Engineer: The site on our target, a BPL/LPL catalytic domain-containing protein from a Planctomycetaceae bacterium, mixes exposed aromatic rings with charged and polar groups. How does a 67-residue minibinder cover the rings while satisfying their neighbours?

The target is: MNRLLLLTDTSGNGAWNMAVDEWLLQTAGDRASPVLRFYRWTEPTLSLGYFQHHADRAQHVSSQNCPFVRRASGGGAIIHDQELTYSLTLPLNDRFSSSALDYYYDLHRSLVEALQEWSITATLVDTDQREDAAFLCFQRRAAGDVTIAGAKIAGSAQRRSAGSILQHGSVLLATSRAAPELPGIKQATGCTVKHDDLLCCWQARLLSHWNLTAHNLQINSHDLTTIKRLADRRFAADTWNRRR

The starting binder is: DDDDDDEDLDKLEELYQFLDNLEFKVQIQMYRKAKNPPEWRELRRISSKLFSIKNILMDILIDAAER

The predicted pose of the binder on its target:
């Protein structure tokens, strides 16, 4: 495996964004190469972890007007707004397989290294206990979360299906009006780190770390039809989003 | 809302959460033992199996939620 396929979307609503990640996971076994995706949201959006109860969003007043989507991954709720959003998908069941933990730490360590370009010191949480009671993912703590001065600014969730892995997560660039209690990099450091600058720096470090060459992923009209069907039938459906 | 279905889903979710926590603890021990190859290799094998089992269970939970 010597190629990293890149997919950078402009914007999507919650159902679309989750459908693309799911489609990438479902088709990862057919590709020889990992896919690194960076994407945006058309508006501030709440994503619920798979196991969260949708009625629990009432606890978080500032985001009540956000549309919401349920993820196929676990963890706490995320307010997607002033952030850099990513996903990585790849097969794990061939002669190139490795531990899912390797990719979790590769992504987070490379992010810590990328932030040094702005003279920002970030650290990985080092504990063997999870703090997972909070409704919001960014008020939870687990080993490997990225912090700046005690504030969690990046976290990720993983899911495996059919011998392939999806890891997706967010880097909080600035505080959202929909989650005013969550600091981003701007609030934690006073430094404005622009979305595209961090994306480019982080991507370059990952390519170097994995010794891979970047190629763009092309999505044809058949793929778009499959993704739209996933969006409409699963991630836009009340039977999925309100299952709990 | 069938009460039996709700209880079955709750039990399967509890099992998932248990496996997820165990996998996490094993993976942290792998990180701490990275320079001890025999112990690291066994922990990696355990972690891989827990990850596989946990995700099979997630597929079951998703299938049940879609009926």
């Amino acid at each position: 495996m010597n190629r990293l396929l890149l997919l950078t979307d402009t914007s999507g609503n919650g159902a679309w964004n989750m459908a693309v990640d799911e489609w990438l996971l479902q088709t990862a076994g057919d590709r020889a190469s990992p896919v690194l995706r960076f994407y945006r949201w058309t508006e501030p959006t709440l994503s619920l972890g798979y196991f969260q109860h949708h009625a629990d969003r009432a606890q978080h007043v500032s985001s009540q007007n956000c549309p919401f989507v349920r993820r196929a991954s676990g963890g706490g709720a995320i307010i997607h707004d002033q952030e850099l959003t990513y996903s990585l998908t790849l097969p794990l069941n061939d002669r190139f397989s490795s531990s899912a933990l390797d990719y979790y730490y590769d992504l987070h360590r490379s992010l810590v290294e990328a932030l040094q370009e702005w003279s920002i010191t970030a650290t990985l949480v080092d504990t063997d206990q999870r703090e997972d009671a909070a409704f919001l993912c960014f008020q939870r703590r687990a080993a490997g979360d990225v912090t700046i001065a005690g504030a969690k600014i990046a976290g990720s969730a993983q899911r495996r299906s059919a011998g392939s892995i999806l890891q997706h997560g967010s880097v909080l660039l600035a505080t959202s009006r929909a989650a005013p209690e969550l600091p981003g990099i701007k609030q934690a450091t006073g430094c404005t780190v622009k979305h595209d600058d961090l994306l480019c720096c982080w991507q370059a470090r990952l390519l170097s770390h994995w010794n891979l060459t970047a190629h763009n992923l092309q999505i044809n009209s058949h793929d778009l039809t499959t993704i739209k069907r996933l969006a409409d039938r699963r991630f836009a459906a009340d039977t999925w989003n309100r299952r709990r | 809302d069938d009460d039996d279905d709700d209880e079955d889903l709750d039990k399967l979710e509890e099992l998932y959460q248990f496996l997820d926590n165990l996998e996490f603890k094993v993976q942290i021990q792998m990180y701490r033992k990275a320079k001890n190859p025999p112990e690291w290799r066994e922990l990696r094998r355990i972690s891989s199996k827990l990850f596989s089992i946990k995700n099979i269970l997630m597929d079951i939970l998703i299938d049940a939620a879609e009926r």

Analyst: We can compare each candidate with the baseline, the best design so far. All structures and outcomes here are computed, not measured.

Engineer: Binder Tyr16 rests on target Phe51, and binder Ala65 on target Arg243. Is Tyr16Arg with Ala65Gly worse at binding than the baseline?

Analyst: Yes, it is predicted to be worse, with no reliable placement on the target. Lost aromatic packing or a floppier helix could be responsible.

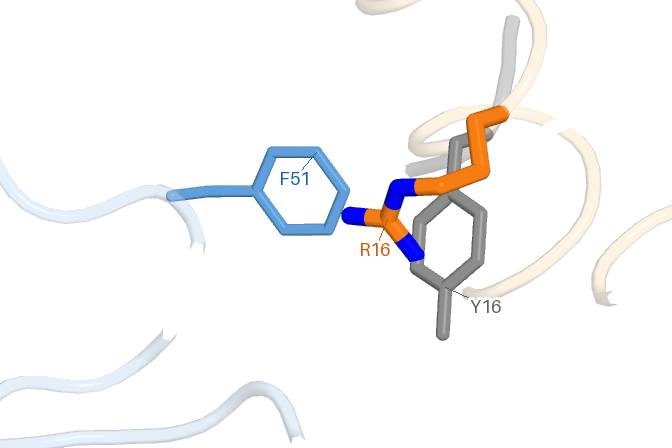
Tyr16Arg beside target Phe51, with the old side chain gray, the new one orange and target residues blue. Only one of the repeated predictions is pictured each time, with dashes for its possible hydrogen bonds; the text goes by what most predictions agree on, which may be fewer bonds.

Engineer: The binder's own Phe51 sits against target Ala100, Arg160 and Ile165, while its Lys25 has no stable contact. Could Lys25Gln with Phe51Ile weaken the interaction?

Analyst: Yes, the pair likely weakens it, and the modelled pose is uncertain. Losing the ring is a plausible cause, though this candidate cannot separate the changes.

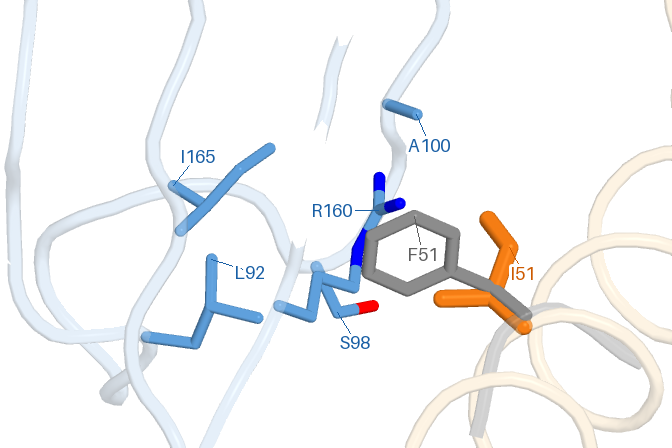
Phe51Ile near target Ala100, Arg160 and Ile165.

Engineer: Binder Asn55 lies against target Arg160 and hydrogen-bonds to its backbone. Does Asn55Asp retain less affinity?

Analyst: No, predicted affinity is about the same, so the baseline stays. Without a trustworthy pose, I cannot say what the added charge does.

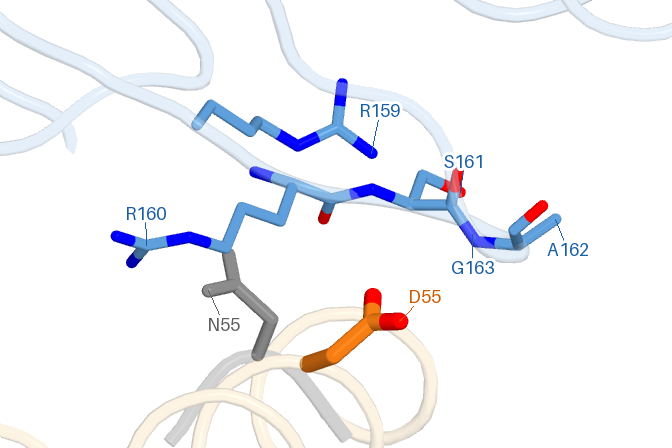
Asn55Asp near target Arg159, Arg160 and Ser161.

Engineer: Back to binder Phe51, against target Ala100, Arg160 and Ile165. Is Phe51Leu alone worse?

Analyst: Yes, predicted binding is worse, and the placement is unresolved. Leucine is also hydrophobic, so the ring's size and flat shape probably matter.

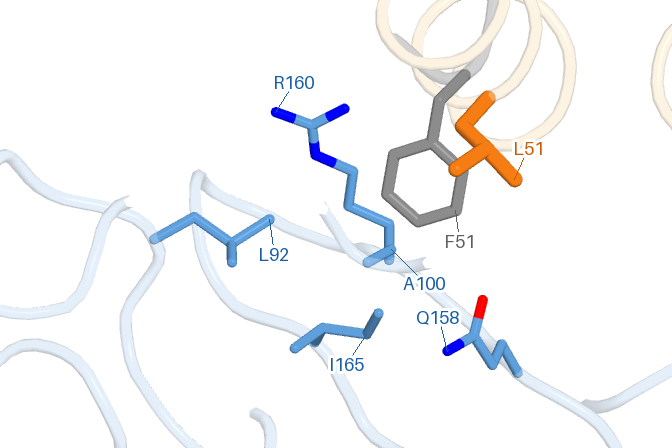
Phe51Leu near target Ala100, Arg160 and Ile165.

Engineer: Binder Asp20 forms a salt bridge with target Arg130. Could Asp20Ile weaken the interaction?

Analyst: Yes, it likely does. No dependable pose emerges, but isoleucine cannot pair with arginine's charge, which may explain the loss.

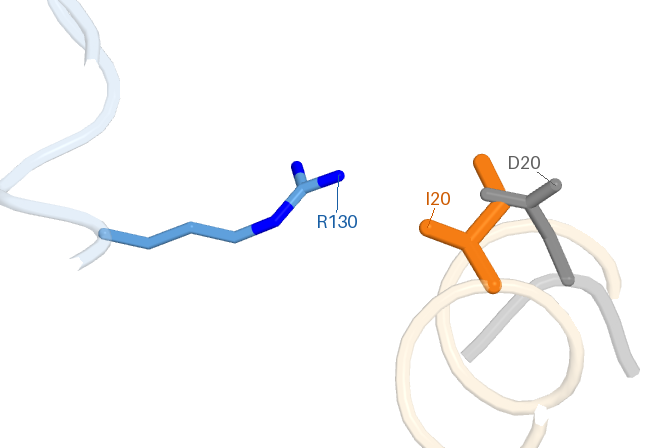
Asp20Ile beside target Arg130.

Engineer: Binder Glu13 touches target Phe51 and pairs with target Arg244; binder Arg32 pairs with target Asp128. Does Glu13Phe with Arg32Asn retain less affinity?

Analyst: Yes, it is predicted to retain less, and its position is unclear. Two salt bridges become impossible together, so either could matter.

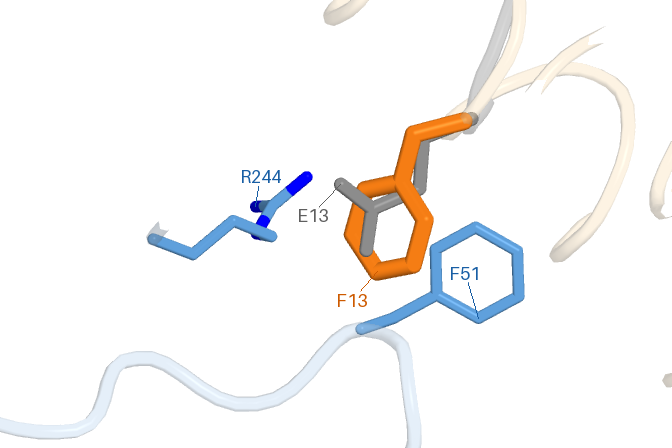
Glu13Phe near target Phe51 and Arg244.

Engineer: Binder Ile62 nestles against target Tyr50 and Trp240, with a backbone hydrogen bond to that tyrosine. Is Ile62Glu worse?

Analyst: Yes, it is computed to be worse, without a convincing pose. A carboxylate probably pays a price for shedding water beside these rings.

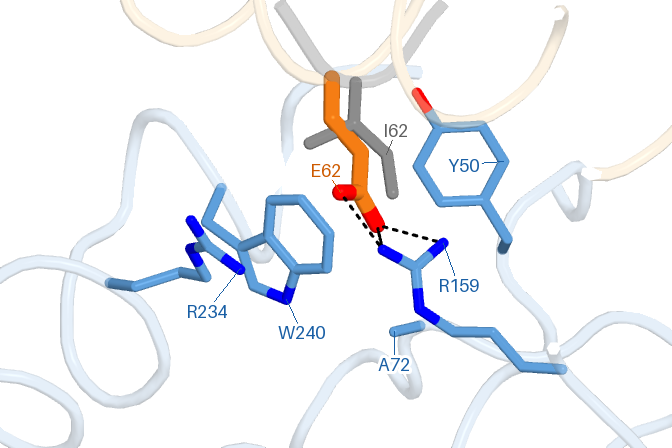
Ile62Glu near target Tyr50, Arg159 and Trp240.

Engineer: Could Asn55Phe, at the binder's contact with the target Arg160 backbone, weaken the interaction?

Analyst: Yes, weakening is expected. The geometry is uncertain, but a bulky ring may crowd that target strand.

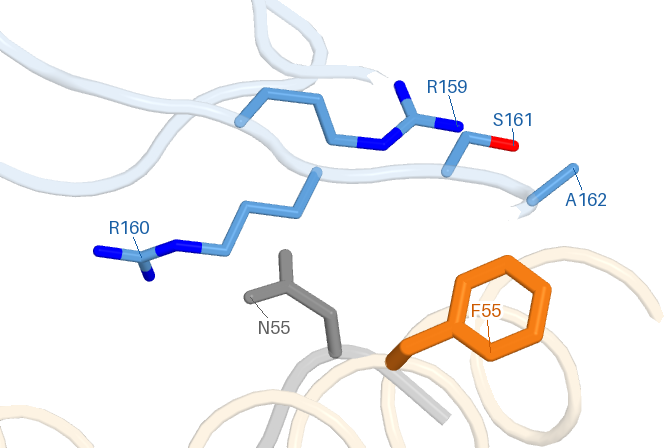
Asn55Phe near target Arg159, Arg160 and Ser161.

Engineer: Binder Ser48, on the second helix, only grazes target Arg160. Does Ser48Asp retain less affinity?

Analyst: No, it is predicted to hold far more, and becomes the baseline. Asp48 touches and hydrogen-bonds to target Ser99, while binder Met58 gains contact with target Ser73. The carboxylate probably anchors the helix to the serine-rich loop around Ser99.

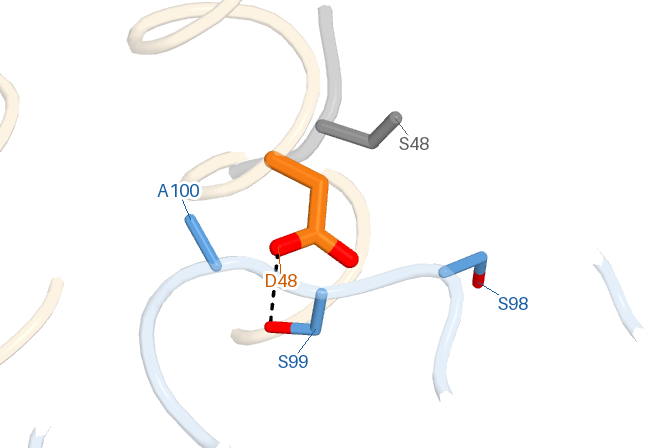
Ser48Asp near target Ser98, Ser99 and Ala100.

Engineer: Binder Leu61 lies against target Tyr50 and Phe51, bonding to the tyrosine through backbone. Is Leu61His worse than this baseline?

Analyst: No, it is predicted to be better, so we carry it forward. His61 still touches both rings and hydrogen-bonds to target Tyr50, while binder Phe24 gains target Asp128. Imidazole may suit this spot by combining a flat face with polar atoms.

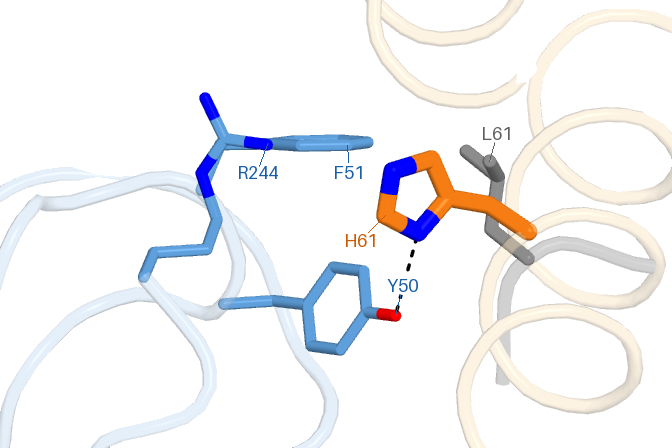
Leu61His near target Tyr50, Phe51 and Arg244.

Engineer: Binder Glu13 still meets target Phe51 and Arg244, and binder Ser47 brushes target Leu101. Could Glu13Gly with Ser47Asp weaken the interaction?

Analyst: Yes, the predicted weakening is large. Gly13 loses the salt bridge and most of the packing, while Asp47 remains marginal. Both candidates lacking Glu13 do worse, which suggests it matters, but neither isolates it.

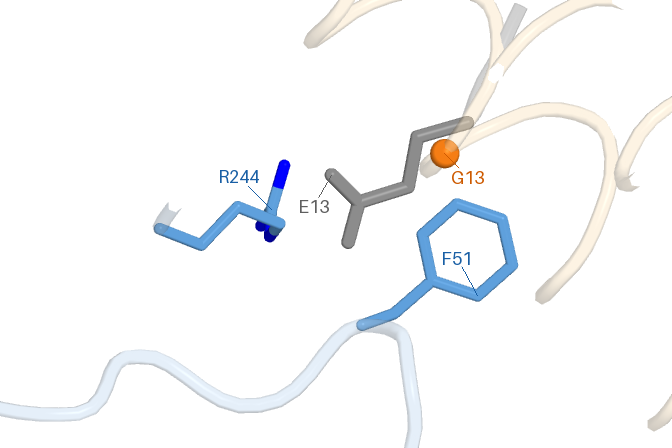
Glu13Gly near target Phe51 and Arg244.

Engineer: Does Ile62Val, at the binder's contact with target Tyr50 and Trp240, retain less affinity?

Analyst: Yes, less is predicted. Val62 keeps the same partners and backbone bond, so the contacts offer no explanation. With one carbon fewer, it may fill the space less snugly.

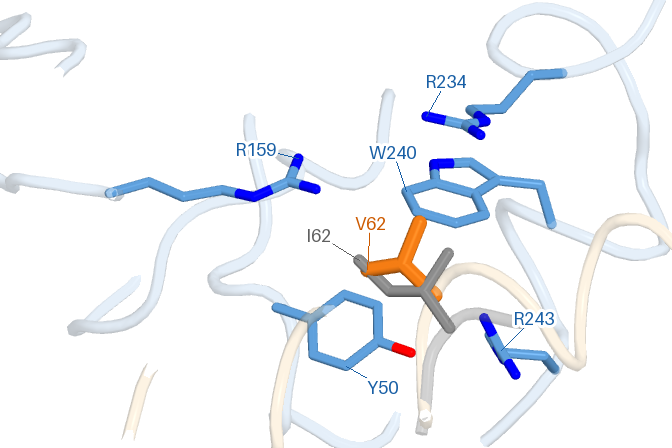
Ile62Val near target Tyr50 and Trp240.

Engineer: Binder Arg44 pairs with target Asp102. Binder Asn55 now touches target Arg159 as well as bonding to Arg160. Is Arg44Met with Asn55Pro worse?

Analyst: Yes, far worse in the prediction. Met44 trades the salt bridge for contact with target Leu101, which binder Gln27 and Met30 lose. Pro55 touches target Gln158 through Arg160 without the hydrogen bond. Proline may distort the helix, but the lost charge pair could also contribute.

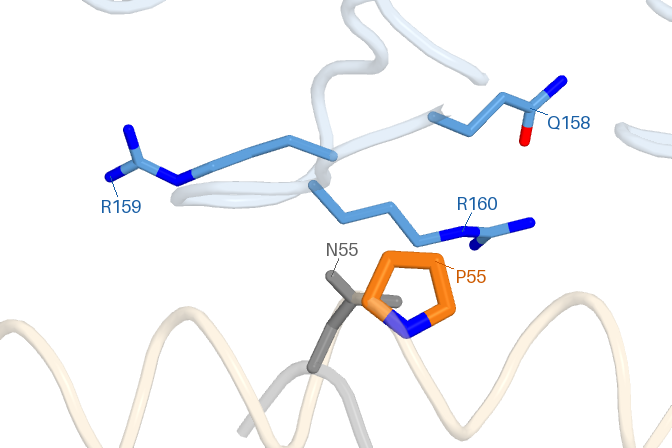
Asn55Pro near target Gln158, Arg159 and Arg160.

Engineer: Binder Met58 lies against target Tyr50 and Phe51. Could Met58Tyr weaken the interaction?

Analyst: Yes, a large loss is expected. Tyr58 keeps both rings, reaches target Arg159, and hydrogen-bonds to the backbone of target Ala72 and Ser73. However, binder Ser52 loses target Arg160, and binder Asn55 loses target Arg159. The rigid ring may lever the helix away despite its extra contacts.

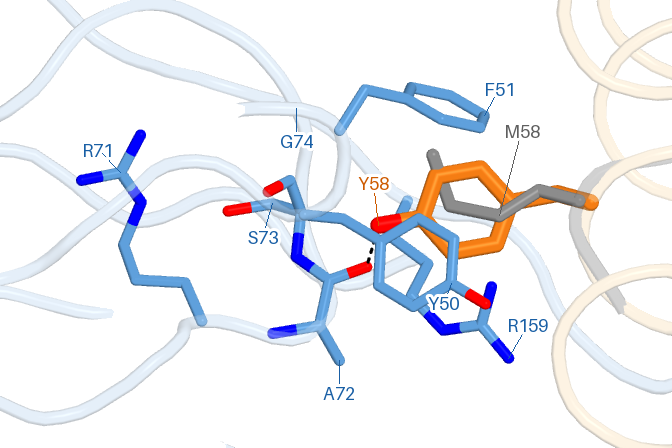
Met58Tyr near target Tyr50, Phe51, Ala72, Ser73 and Arg159.

Engineer: Again at binder Ile62, against target Tyr50 and Trp240, does Ile62Met retain less affinity?

Analyst: No, computed affinity is comparable, and the baseline keeps isoleucine. Met62 preserves those contacts and adds target Ala72 and Arg159. Taken with valine and glutamate, this suggests that enough nonpolar bulk is needed, while further reach adds little.

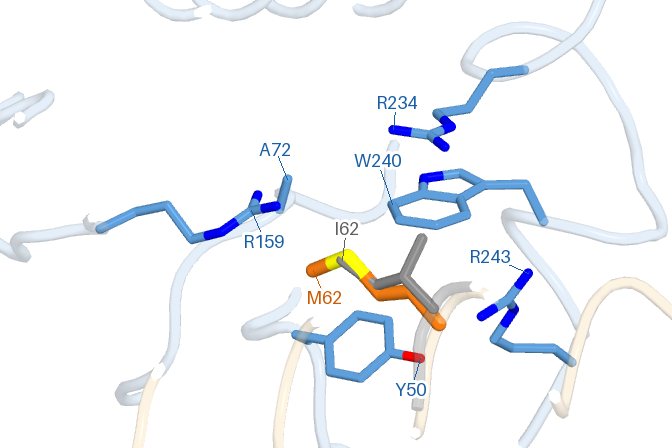
Ile62Met near target Tyr50, Ala72, Arg159 and Trp240.

Engineer: Binder Met30 touches target Leu101, and binder Asp48 bonds to target Ser99. Is Met30Trp with Asp48Leu worse?

Analyst: Yes, it is predicted to be worse. Trp30 stays on target Leu101, while Leu48 meets target Ser98 and Leu101 without the hydrogen bond. That fits the earlier gain from aspartate, although tryptophan may share the blame.

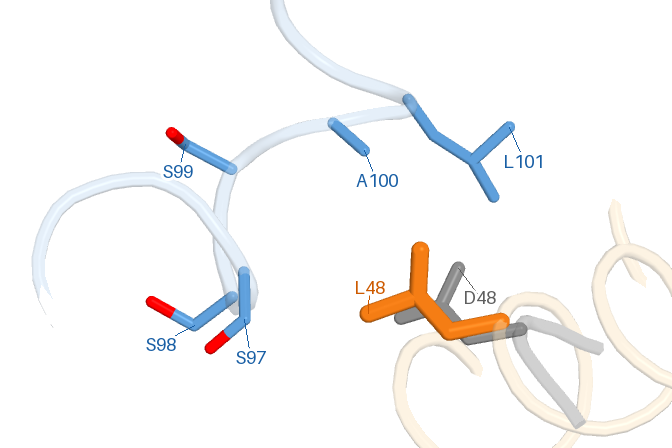
Asp48Leu near target Ser98, Ser99 and Leu101.

Engineer: Binder Asn21 makes only glancing contact with target Arg130. Could Asn21Tyr weaken the interaction?

Analyst: Unlikely; predicted binding stays similar, and we keep the baseline. Tyr21 hardly reaches the arginine either, so its ring apparently finds little to engage.

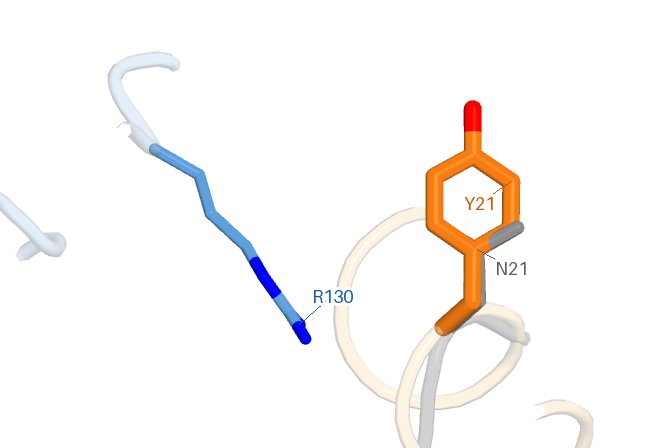
Asn21Tyr beside target Arg130.

Engineer: Binder Ile28 rests on target Asp128, and binder Asn55 still contacts target Arg159 and Arg160. Does Ile28Lys with Asn55Gly retain less affinity?

Analyst: No, it is predicted to hold more, and both changes join the baseline. Lys28 stays against target Asp128, though no salt bridge appears. Gly55 gives up the hydrogen bond and scarcely touches target Arg160, while binder Phe51 gains target Arg159. Lysine may suit the acidic neighbour, or glycine may let the helix settle closer; neither can be credited alone.

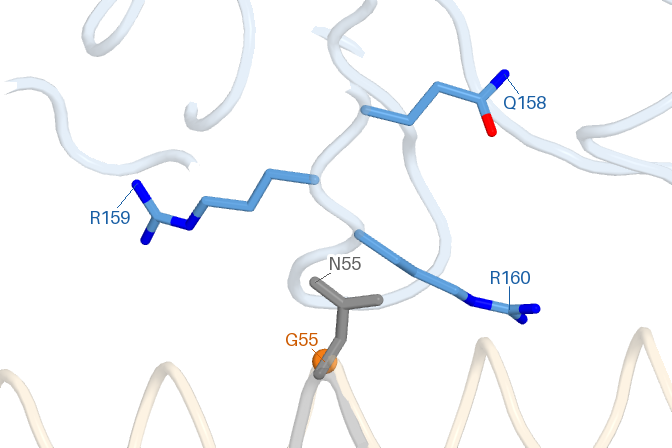
Asn55Gly near target Gln158, Arg159 and Arg160.

Engineer: Which design comes out best overall?

Analyst: That last candidate, carrying Ile28Lys, Ser48Asp, Asn55Gly and Leu61His. It is predicted to bind far better than the start, with a confidently modelled interface.

Its sequence is: DDDDDDEDLDKLEELYQFLDNLEFKVQKQMYRKAKNPPEWRELRRISDKLFSIKGILMDIHIDAAER

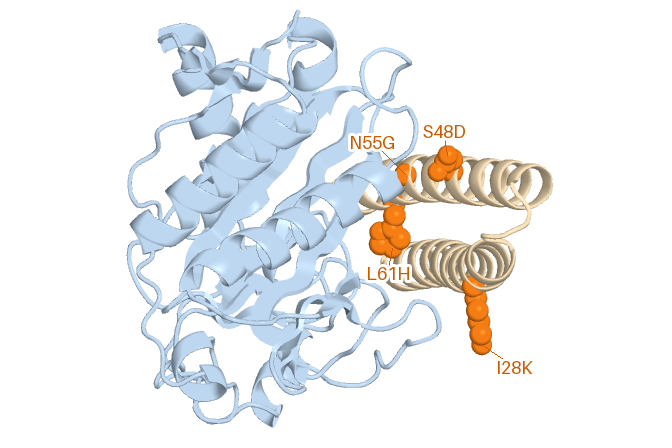
The final complex, with the target pale blue, the binder pale orange and side chains that differ from the start as orange spheres.

Engineer: So what does this target want from a binder?

Analyst: The predictions favor a second helix with both polar anchors and well-fitted packing. On the binder, that means aspartate at 48 for target Ser99, phenylalanine at 51 against target Ala100, Arg160 and Ile165, flexible methionine at 58 and histidine at 61 beside target Tyr50 and Phe51, and isoleucine or methionine at 62 against target Trp240.

They also favor keeping binder Asp20 paired with target Arg130. Binder Glu13, Tyr16 and Arg44 look worth preserving, and Lys28 with Gly55 worth adopting, though that evidence comes from paired changes. On the binder, avoid smaller aliphatic residues at 51, tyrosine at 58, valine or glutamate at 62, and phenylalanine or probably proline at 55. Extra contacts alone do not ensure better predicted binding.